Designing a helical binder for a DUF1465 family protein

A helical surface that mixes oily side chains with charged and hydroxyl-bearing ones poses a chemical problem: a binder must cover the nonpolar parts without leaving polar groups buried and unpaired. Here that surface belongs to a DUF1465 family protein from a Rhodospirillaceae bacterium, and the binder is a 74-residue miniprotein with two helices. Every structure here is a model, and every gain, loss or tie in binding is computed rather than measured.

Target sequence: MRETNSFPFIDKTYHDTMDLLTEARTFAAFQRTSANDNGDSFEKFFITSETSRLVSHLTNVMTWVLWHKAANSGEVSVSKAQKMGKKHLDPEIFSERQTDHDIDLPRILESLMGRADLLHARVSRLSKMVH

Starting binder: MDDDDDDDFSGIVEIVKELTEFNDLLEESYTSLYKLISDDDSKDLRKRVEKDLDDAERSLDELAKLVNKIDDRR

Predicted complex (target, then binder):
């Protein structure tokens, strides 16, 4: 039995994850340069919390991607990559806290989180198909 | 000799570098906010921020270990 054509999906997923990471870096830099300090301290805590969750989301997806890039290059088996990468897709890591309805989160941060959730859903489906 | 295969390693190294800088920004934000949450009305939110920062640090540590492992196999 041959491996399926996972190579194009892994490379695309890598680039999509790098794009989201780059946008997250731009958001962090924009947040600092705004120097907007008239907000509530609780708003700042929620923004920091959600930004940290974004880092965790993207980092875990990237770790999954790197395991599968290693499998595509033949450095590890597909079975090993699936085993090692699966814990980084654990739904507990990506569970949503619905607290942003009371806080005015930047729309860019909300968009990044939503796109990270969609990426995780796609990666989770790919993980099940790789066998 | 100048065009070796650094795309694989430079891509992974860049990811770790950018995540480290991002983590530094998060730690600076937490340090600034810590003074504001020393009062009694922020205990639950403080614990949430600390958990999220710890989760990010653990995730970054795992990614760094993987990058080193891939480097070792090359």
């Amino acid at each position: 039995m041959r491996e399926t054509n996972s190579f194009p999906f892994i490379d695309k997923t890598y680039h999509d994850t790098m794009d989201l990471l780059t946008e997250a870096r731009t958001f962090a830099a924009f947040q600092r340069t705004s120097a907007n300090d008239n907000g509530d301290s609780f708003e700042k805590f929620f923004i920091t919390s959600e930004t940290s969750r974004l880092v965790s989301h993207l980092t875990n997806v990237m770790t999954w991607v790197l395991w599968h890039k290693a499998a595509n290059s033949g450095e590890v088996s597909v079975s090993k990559a699936q085993k090692m990468g699966k814990k980084h897709l654990d739904p507990e890591i990506f569970s949503e806290r619905q607290t942003d309805h009371d806080i005015d989160l930047p729309r860019i941060l909300e968009s990044l989180m939503g796109r990270a959730d969609l990426l995780h859903a796609r990666v989770s489906r790919l993980s099940k198909m790789v066998h | 000799m100048d065009d070796d295969d650094d795309d694989d390693f430079s891509g992974i190294v860049e990811i770790v570098k950018e995540l480290t800088e991002f983590n530094d920004l998060l730690e600076e934000s937490y340090t600034s906010l810590y003074k504001l949450i020393s009062d009694d009305d922020s205990k639950d939110l403080r614990k949430r921020v600390e958990k999220d920062l710890d989760d990010a640090e653990r995730s970054l540590d795992e990614l760094a270990k993987l990058v080193n492992k891939i480097d070792d196999r090359r």

All edits are to the binder. Each variant is compared with the reference, the best design up to that point. Edits come in pairs, so an outcome belongs to both.

Q: What do L33D and L66F do to the starting design?

A: Computed binding goes up, and this variant becomes the reference. In the first helix, Asp33 keeps leucine's contact with target Phe45 and turns simple packing against target Lys44 into a salt bridge. In the second, Phe66 lies against the target's Leu66 and Trp67, giving up Thr63. Charge pairing and aromatic packing could each contribute.

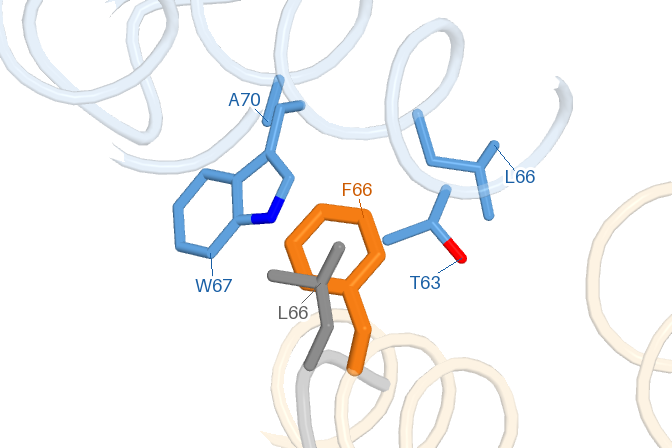
L66F near target Thr63, Leu66 and Trp67, with the old side chain gray, the new one orange and target residues blue. Dashes in these pictures mark polar contacts in a single prediction; the text goes by what most predictions agree on, which may be fewer bonds.

Q: How does a variant with I12E and I15Y fare?

A: Predicted binding is weaker. Ile12 sits among target Tyr14, Met18, Met62 and Leu66; glutamate loses both methionines and brings charge to an oily patch, a likely cost. Nearby, Tyr15 hydrogen-bonds to the backbone of target Leu58 but leaves Thr22 and Arg25. The binder's Asp33 also loses its salt bridge.

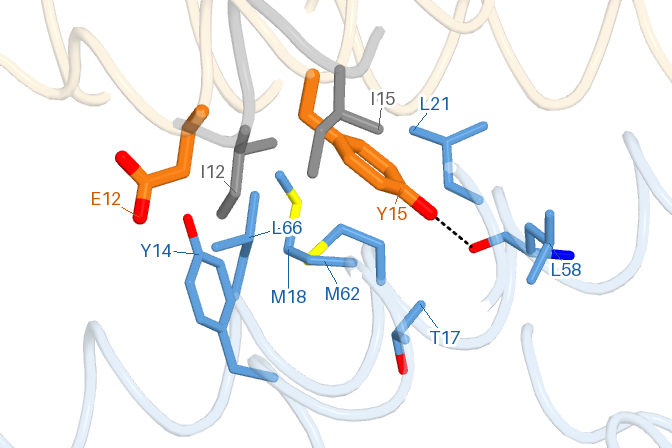
I12E and I15Y near target Tyr14, Met18, Leu21 and Met62, with the old binder laid onto the new pose.

Q: What follows from E18R with Y30I?

A: Computed binding drops sharply, and the pose shifts. Glu18 forms a salt bridge with target Arg25, whereas arginine, probably repelled, finds no lasting partner. Further along the first helix, Ile30 touches target Thr48 in place of the Phe45 that tyrosine covers.

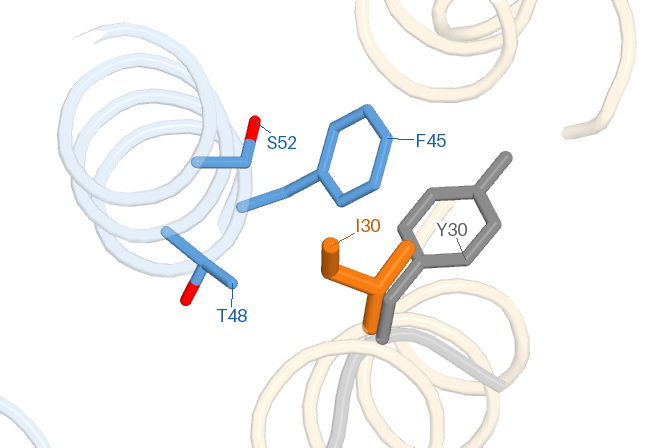
Y30I with target Phe45, Thr48 and Ser52, the old binder overlaid on the new pose.

Q: And I15L together with L25E?

A: Predicted binding is essentially unchanged, so the reference stays. Leu15 keeps isoleucine's contacts with target Met18, Leu21 and Arg25, dropping only Thr22. Glu25 still rests on target Arg32 and adds a salt bridge to it, yet the pair brings no net gain.

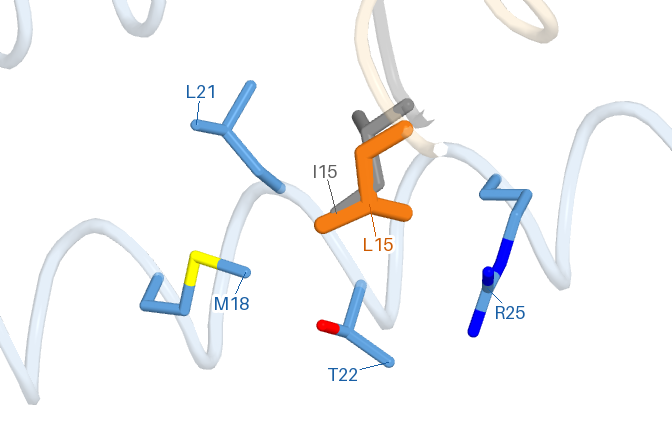
I15L beside target Met18, Leu21, Thr22 and Arg25.

Q: What happens with I12Y and E62D?

A: The variant is far inferior by the score. Tyr12 leaves target Tyr14, Met18 and Met62 to lie against Leu66 and Lys69, suggesting that the ring does not fit isoleucine's place. The pose shifts, and the binder's Glu18 loses its salt bridge. Either acid at binder position 62 only grazes target Lys87 and His88.

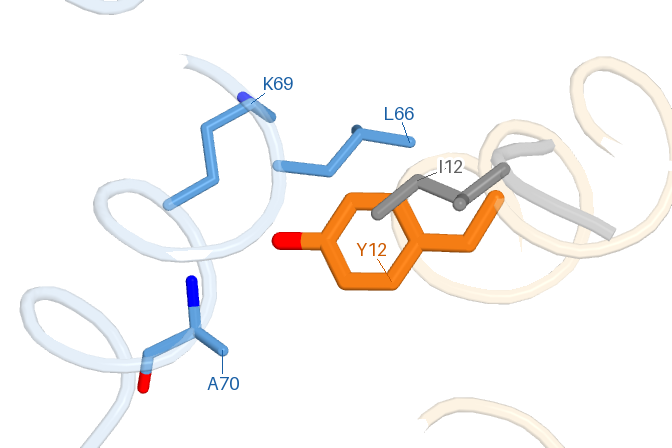
I12Y near target Leu66, Lys69 and Ala70, the old binder superimposed on the new pose.

Q: Where do E18N and L45T take the design?

A: Computed binding goes down. Neutral Asn18 still touches target Arg25 but cannot form a salt bridge. In the second helix, Leu45 meets target Phe42, Phe45 and Phe46, and the smaller, more polar threonine misses Phe46. Either loss could matter.

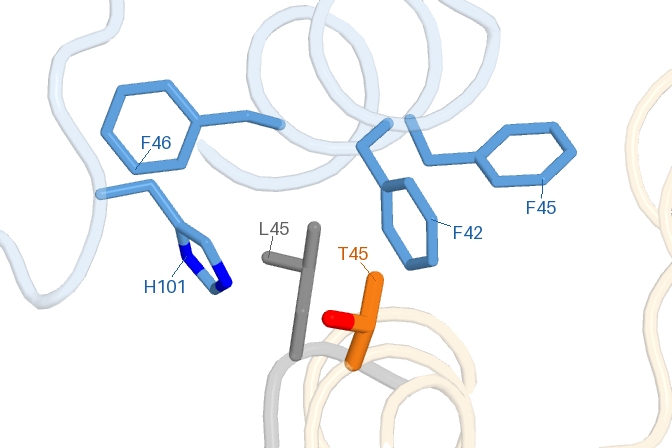
L45T facing target Phe42, Phe45 and Phe46.

Q: What is the effect of I37V and D41Y?

A: The variant is about level by the score and is not kept. Val37, one carbon shorter than isoleucine, holds target Ser41 but loses Phe45. In the binder's loop, Asp41 only brushes target Phe42, and tyrosine makes no stable contact. Both positions seem peripheral.

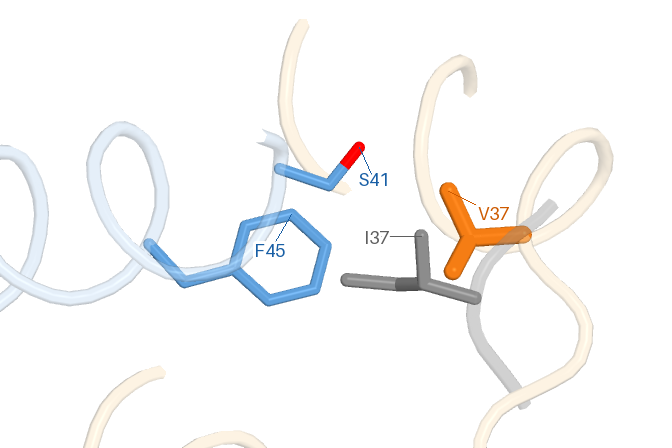
I37V next to target Ser41 and Phe45.

Q: How about I12M with N23G?

A: Predicted binding weakens. Met12 retains target Tyr14, Met18 and Met62 but not Leu66. Gly23 gives up asparagine's hydrogen bond to target Ser52, and glycine also tends to destabilize a helix.

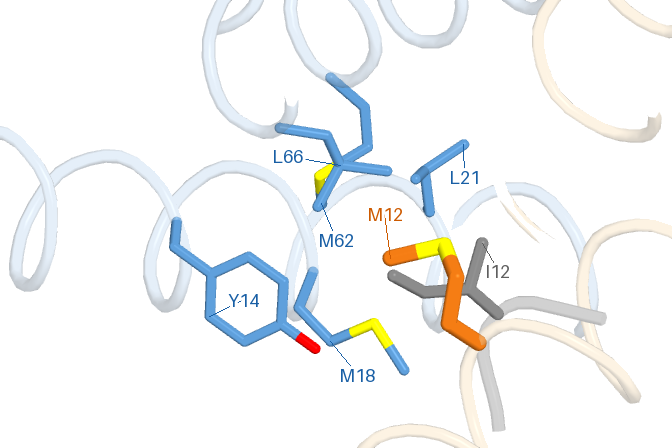
I12M among target Tyr14, Met18, Met62 and Leu66.

Q: What comes of L19M and L26T?

A: Computed binding falls steeply. Leu19 lies loosely near target Leu21, Val55 and their neighbors, while methionine meets Met62 and Leu66 in a shifted pose. Thr26 loses leucine's packing on target Thr48 and Thr51. The new methionine contacts may reflect a displaced helix more than a closer fit.

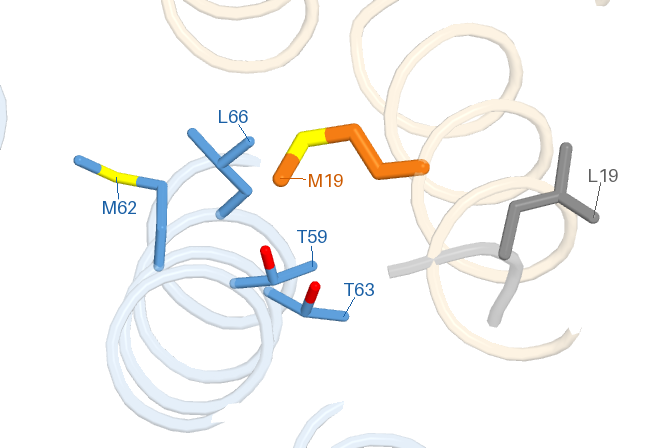
L19M near target Met62 and Leu66, with the old binder laid onto the new pose.

Q: How do D8Y and D33I compare with the reference?

A: Predicted binding is much weaker. Tyr8 keeps the backbone hydrogen bond to target Tyr14, adds a hydrogen bond to Asp11 and packs against Tyr14 and Lys69. Ile33 touches target Lys44 and Phase-matched Phe45 but cannot pair with the lysine's charge. This fits a benefit from Asp33, though tyrosine may carry its own cost.

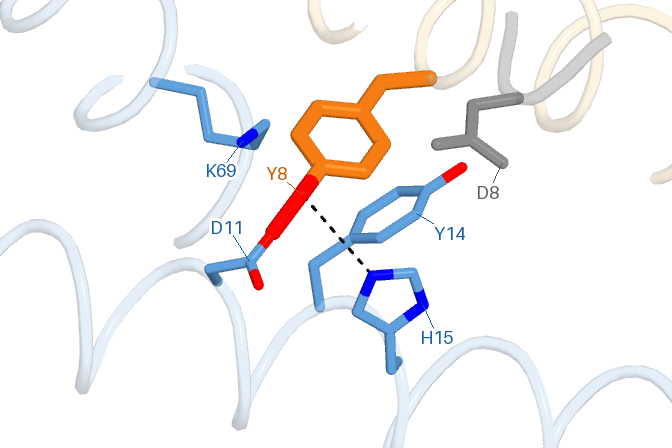
D8Y near target Asp11, Tyr14 and Lys69.

Q: What do E18K and R48E produce?

A: The variant is inferior by the score and adopts a different pose. Lys18 loses the link to target Arg25, as arginine does. Binder Arg48 packs against target Phe46 and Arg97 despite sharing the latter's charge; glutamate removes that repulsion but holds neither contact.

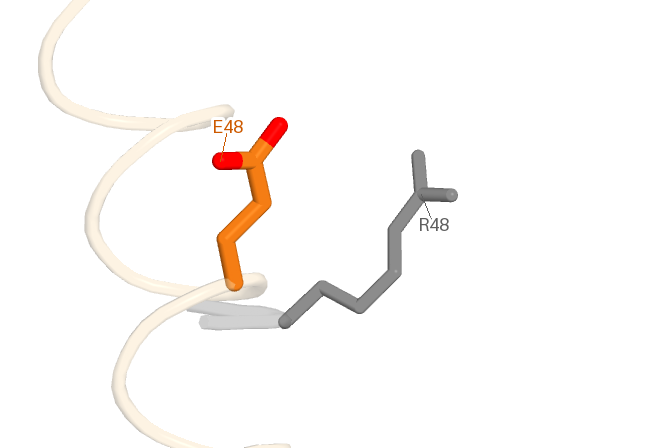
R48E, with the old binder laid onto the new pose and no target residue close enough to draw.

Q: What about D41E and L63Y?

A: Computed binding goes down heavily, with a shift in pose. Glu41 reaches target Phe42 from the loop. Leu63 nestles against target Thr59, Met62 and Thr63, but tyrosine leaves the first two for Leu66 and Trp67, hydrogen-bonding to the Leu66 backbone. The ring may suit leucine's place poorly, and the binder's Asn23 also loses its hydrogen bond.

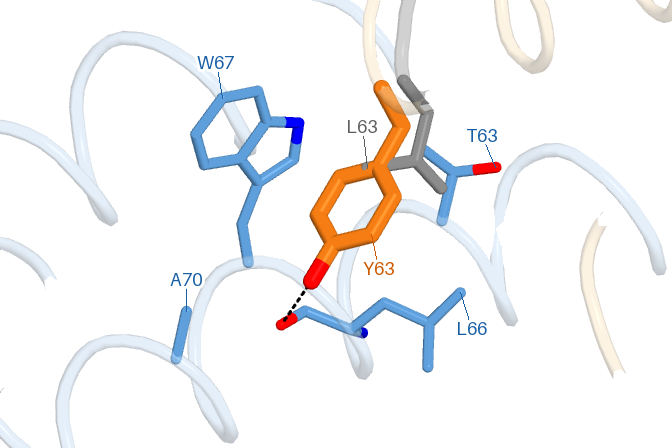
L63Y beside target Thr63, Leu66 and Trp67, the old binder overlaid on the new pose.

Q: How does L19V perform alongside R73F?

A: Predicted binding is weaker. Val19 settles on target Val55, but the binder's Ile12 loses target Tyr14 and Leu66, hinting that the first helix sits less snugly. Near the binder's end, Arg73 only skims target Glu75, and phenylalanine finds no partner.

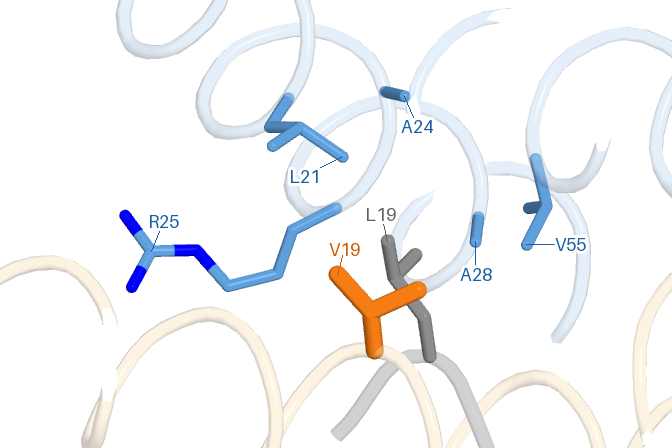
L19V near target Leu21, Ala24, Arg25, Ala28 and Val55.

Q: What results from L45M and D52L?

A: Computed binding declines. Met45 touches the same three target phenylalanines as leucine. Leu52 still packs against target Ser49 and Arg53, but loses aspartate's hydrogen bond to Ser49 and salt bridge to Arg97. Those polar losses offer the more visible explanation.

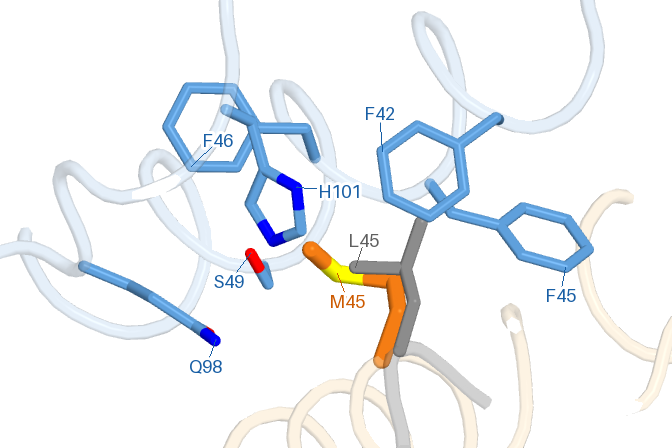
L45M against target Phe42, Phe45 and Phe46.

Q: What happens when N23L accompanies S59Y?

A: The variant is greatly inferior by the score, and the binder docks differently. Asn23 and Ser59 hydrogen-bond to a polar stretch of the target, the first to Ser52 and the second to Ser56 and Asn60. Leu23 instead packs against target Ser56, Thr59 and Asn60, while Tyr59 has no consistent contact. That stretch seems to favor small polar partners.

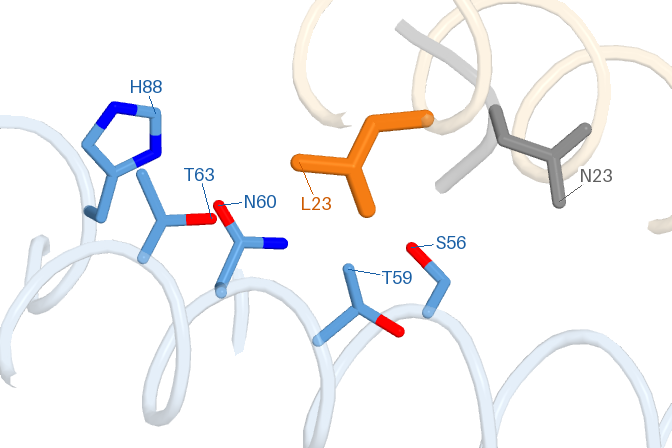
N23L near target Ser56, Thr59 and Asn60, the old binder superimposed on the new pose.

Q: And L53F with R73P?

A: Predicted binding is far weaker. In the second helix, Phe53 keeps leucine's contact with target Thr48 and adds Ser52. Pro73 loses only a glancing approach to target Glu75, and binder Phe22 slips off target Gln31. These small changes do not explain so large a drop.

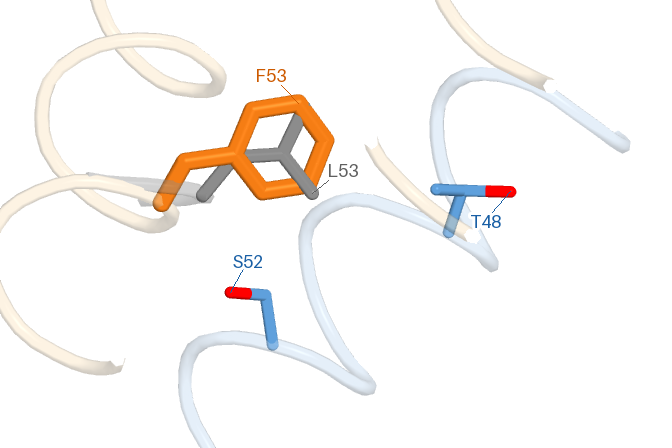
L53F next to target Thr48 and Ser52.

Q: What do I12L and F22I bring?

A: Predicted binding is stronger, and this variant becomes the reference. Leu12 keeps target Met18, Met62 and Leu66, while binder Phe9 takes over the contact with Tyr14. Ile22 rests on target Ala28 and Ala29, where phenylalanine touches Ala28, Gln31 and Thr51. Binder Glu62 also gains a hydrogen bond to target His88. The two aliphatic side chains may let the helices seat better.

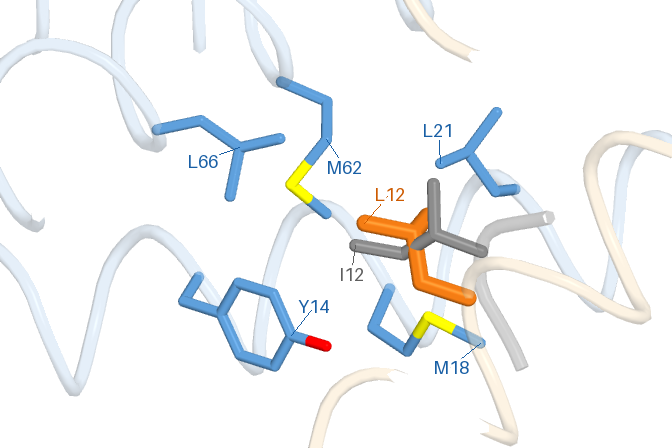
I12L among target Tyr14, Met18, Met62 and Leu66.

Q: How do E27L and I37V affect this reference?

A: Computed binding holds roughly steady, and the edits are not kept. Neither glutamate nor leucine at position 27 engages the target. Val37 preserves isoleucine's contacts with target Ser41 and Phe45, again suggesting tolerance there.

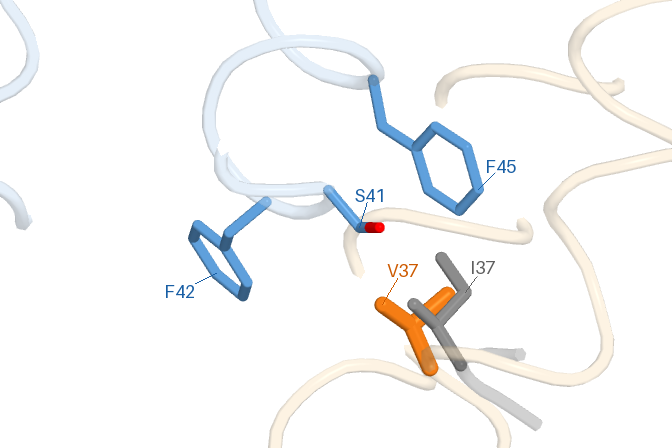
I37V with target Ser41, Phe42 and Phe45.

Q: What is the outcome of S59A and L63I?

A: Predicted binding is much weaker. Ala59 still touches target Thr59 but lacks the hydroxyl that bonds to Ser56 and Asn60. Ile63 keeps target Thr59, Met62 and Leu66 and adds Thr63. The lost hydrogen bonds are a plausible cause, although isoleucine's different branching may also matter.

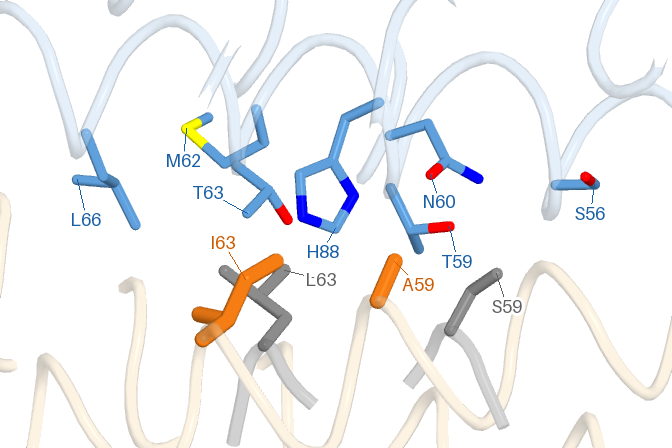
S59A and L63I near target Ser56, Thr59, Asn60, Met62 and Leu66.

The best design overall carries I12L, F22I, L33D and L66F. Its computed binding is far stronger than that of the starting binder, and its interface is modelled with confidence.

Final binder: MDDDDDDDFSGLVEIVKELTEINDLLEESYTSDYKLISDDDSKDLRKRVEKDLDDAERSLDELAKFVNKIDDRR

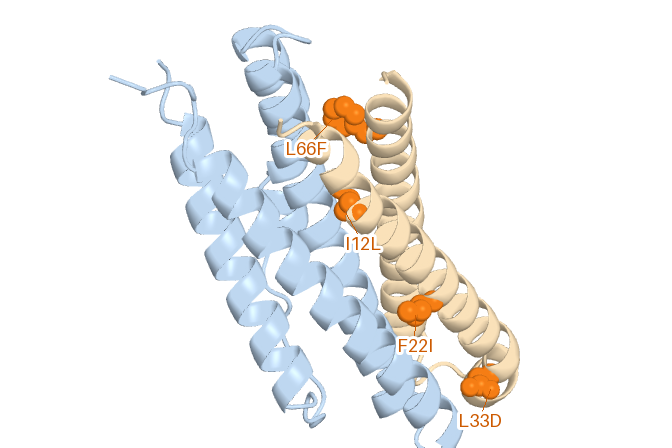
The final complex, with the target pale blue, the binder pale orange and side chains that differ from the start as orange spheres.

What does this target want? Allowing for the paired edits, the predictions favor nonpolar cover at both ends of the site. At one end, binder Phe9, Leu12, Ile15, Leu63 and Phe66 cover target Tyr14, Met18, Leu21, Met62, Leu66 and Trp67. At the other, binder Tyr30 and Leu45 meet the target's phenylalanine cluster. Between them, the favored binder residues are the aliphatic Leu19, Ile22 and Leu26.

The predictions also favor acids at binder positions 18, 33 and 52, facing target Arg25, Lys44 and Arg97, and small hydrogen-bonding residues at 23 and 59, facing target Ser52, Ser56 and Asn60. They argue against a positive charge at binder position 18, an acid at 12, tyrosine at 12 or 63, and trading those polar links for nonpolar contact. Binder positions 27 and 37 appear more forgiving.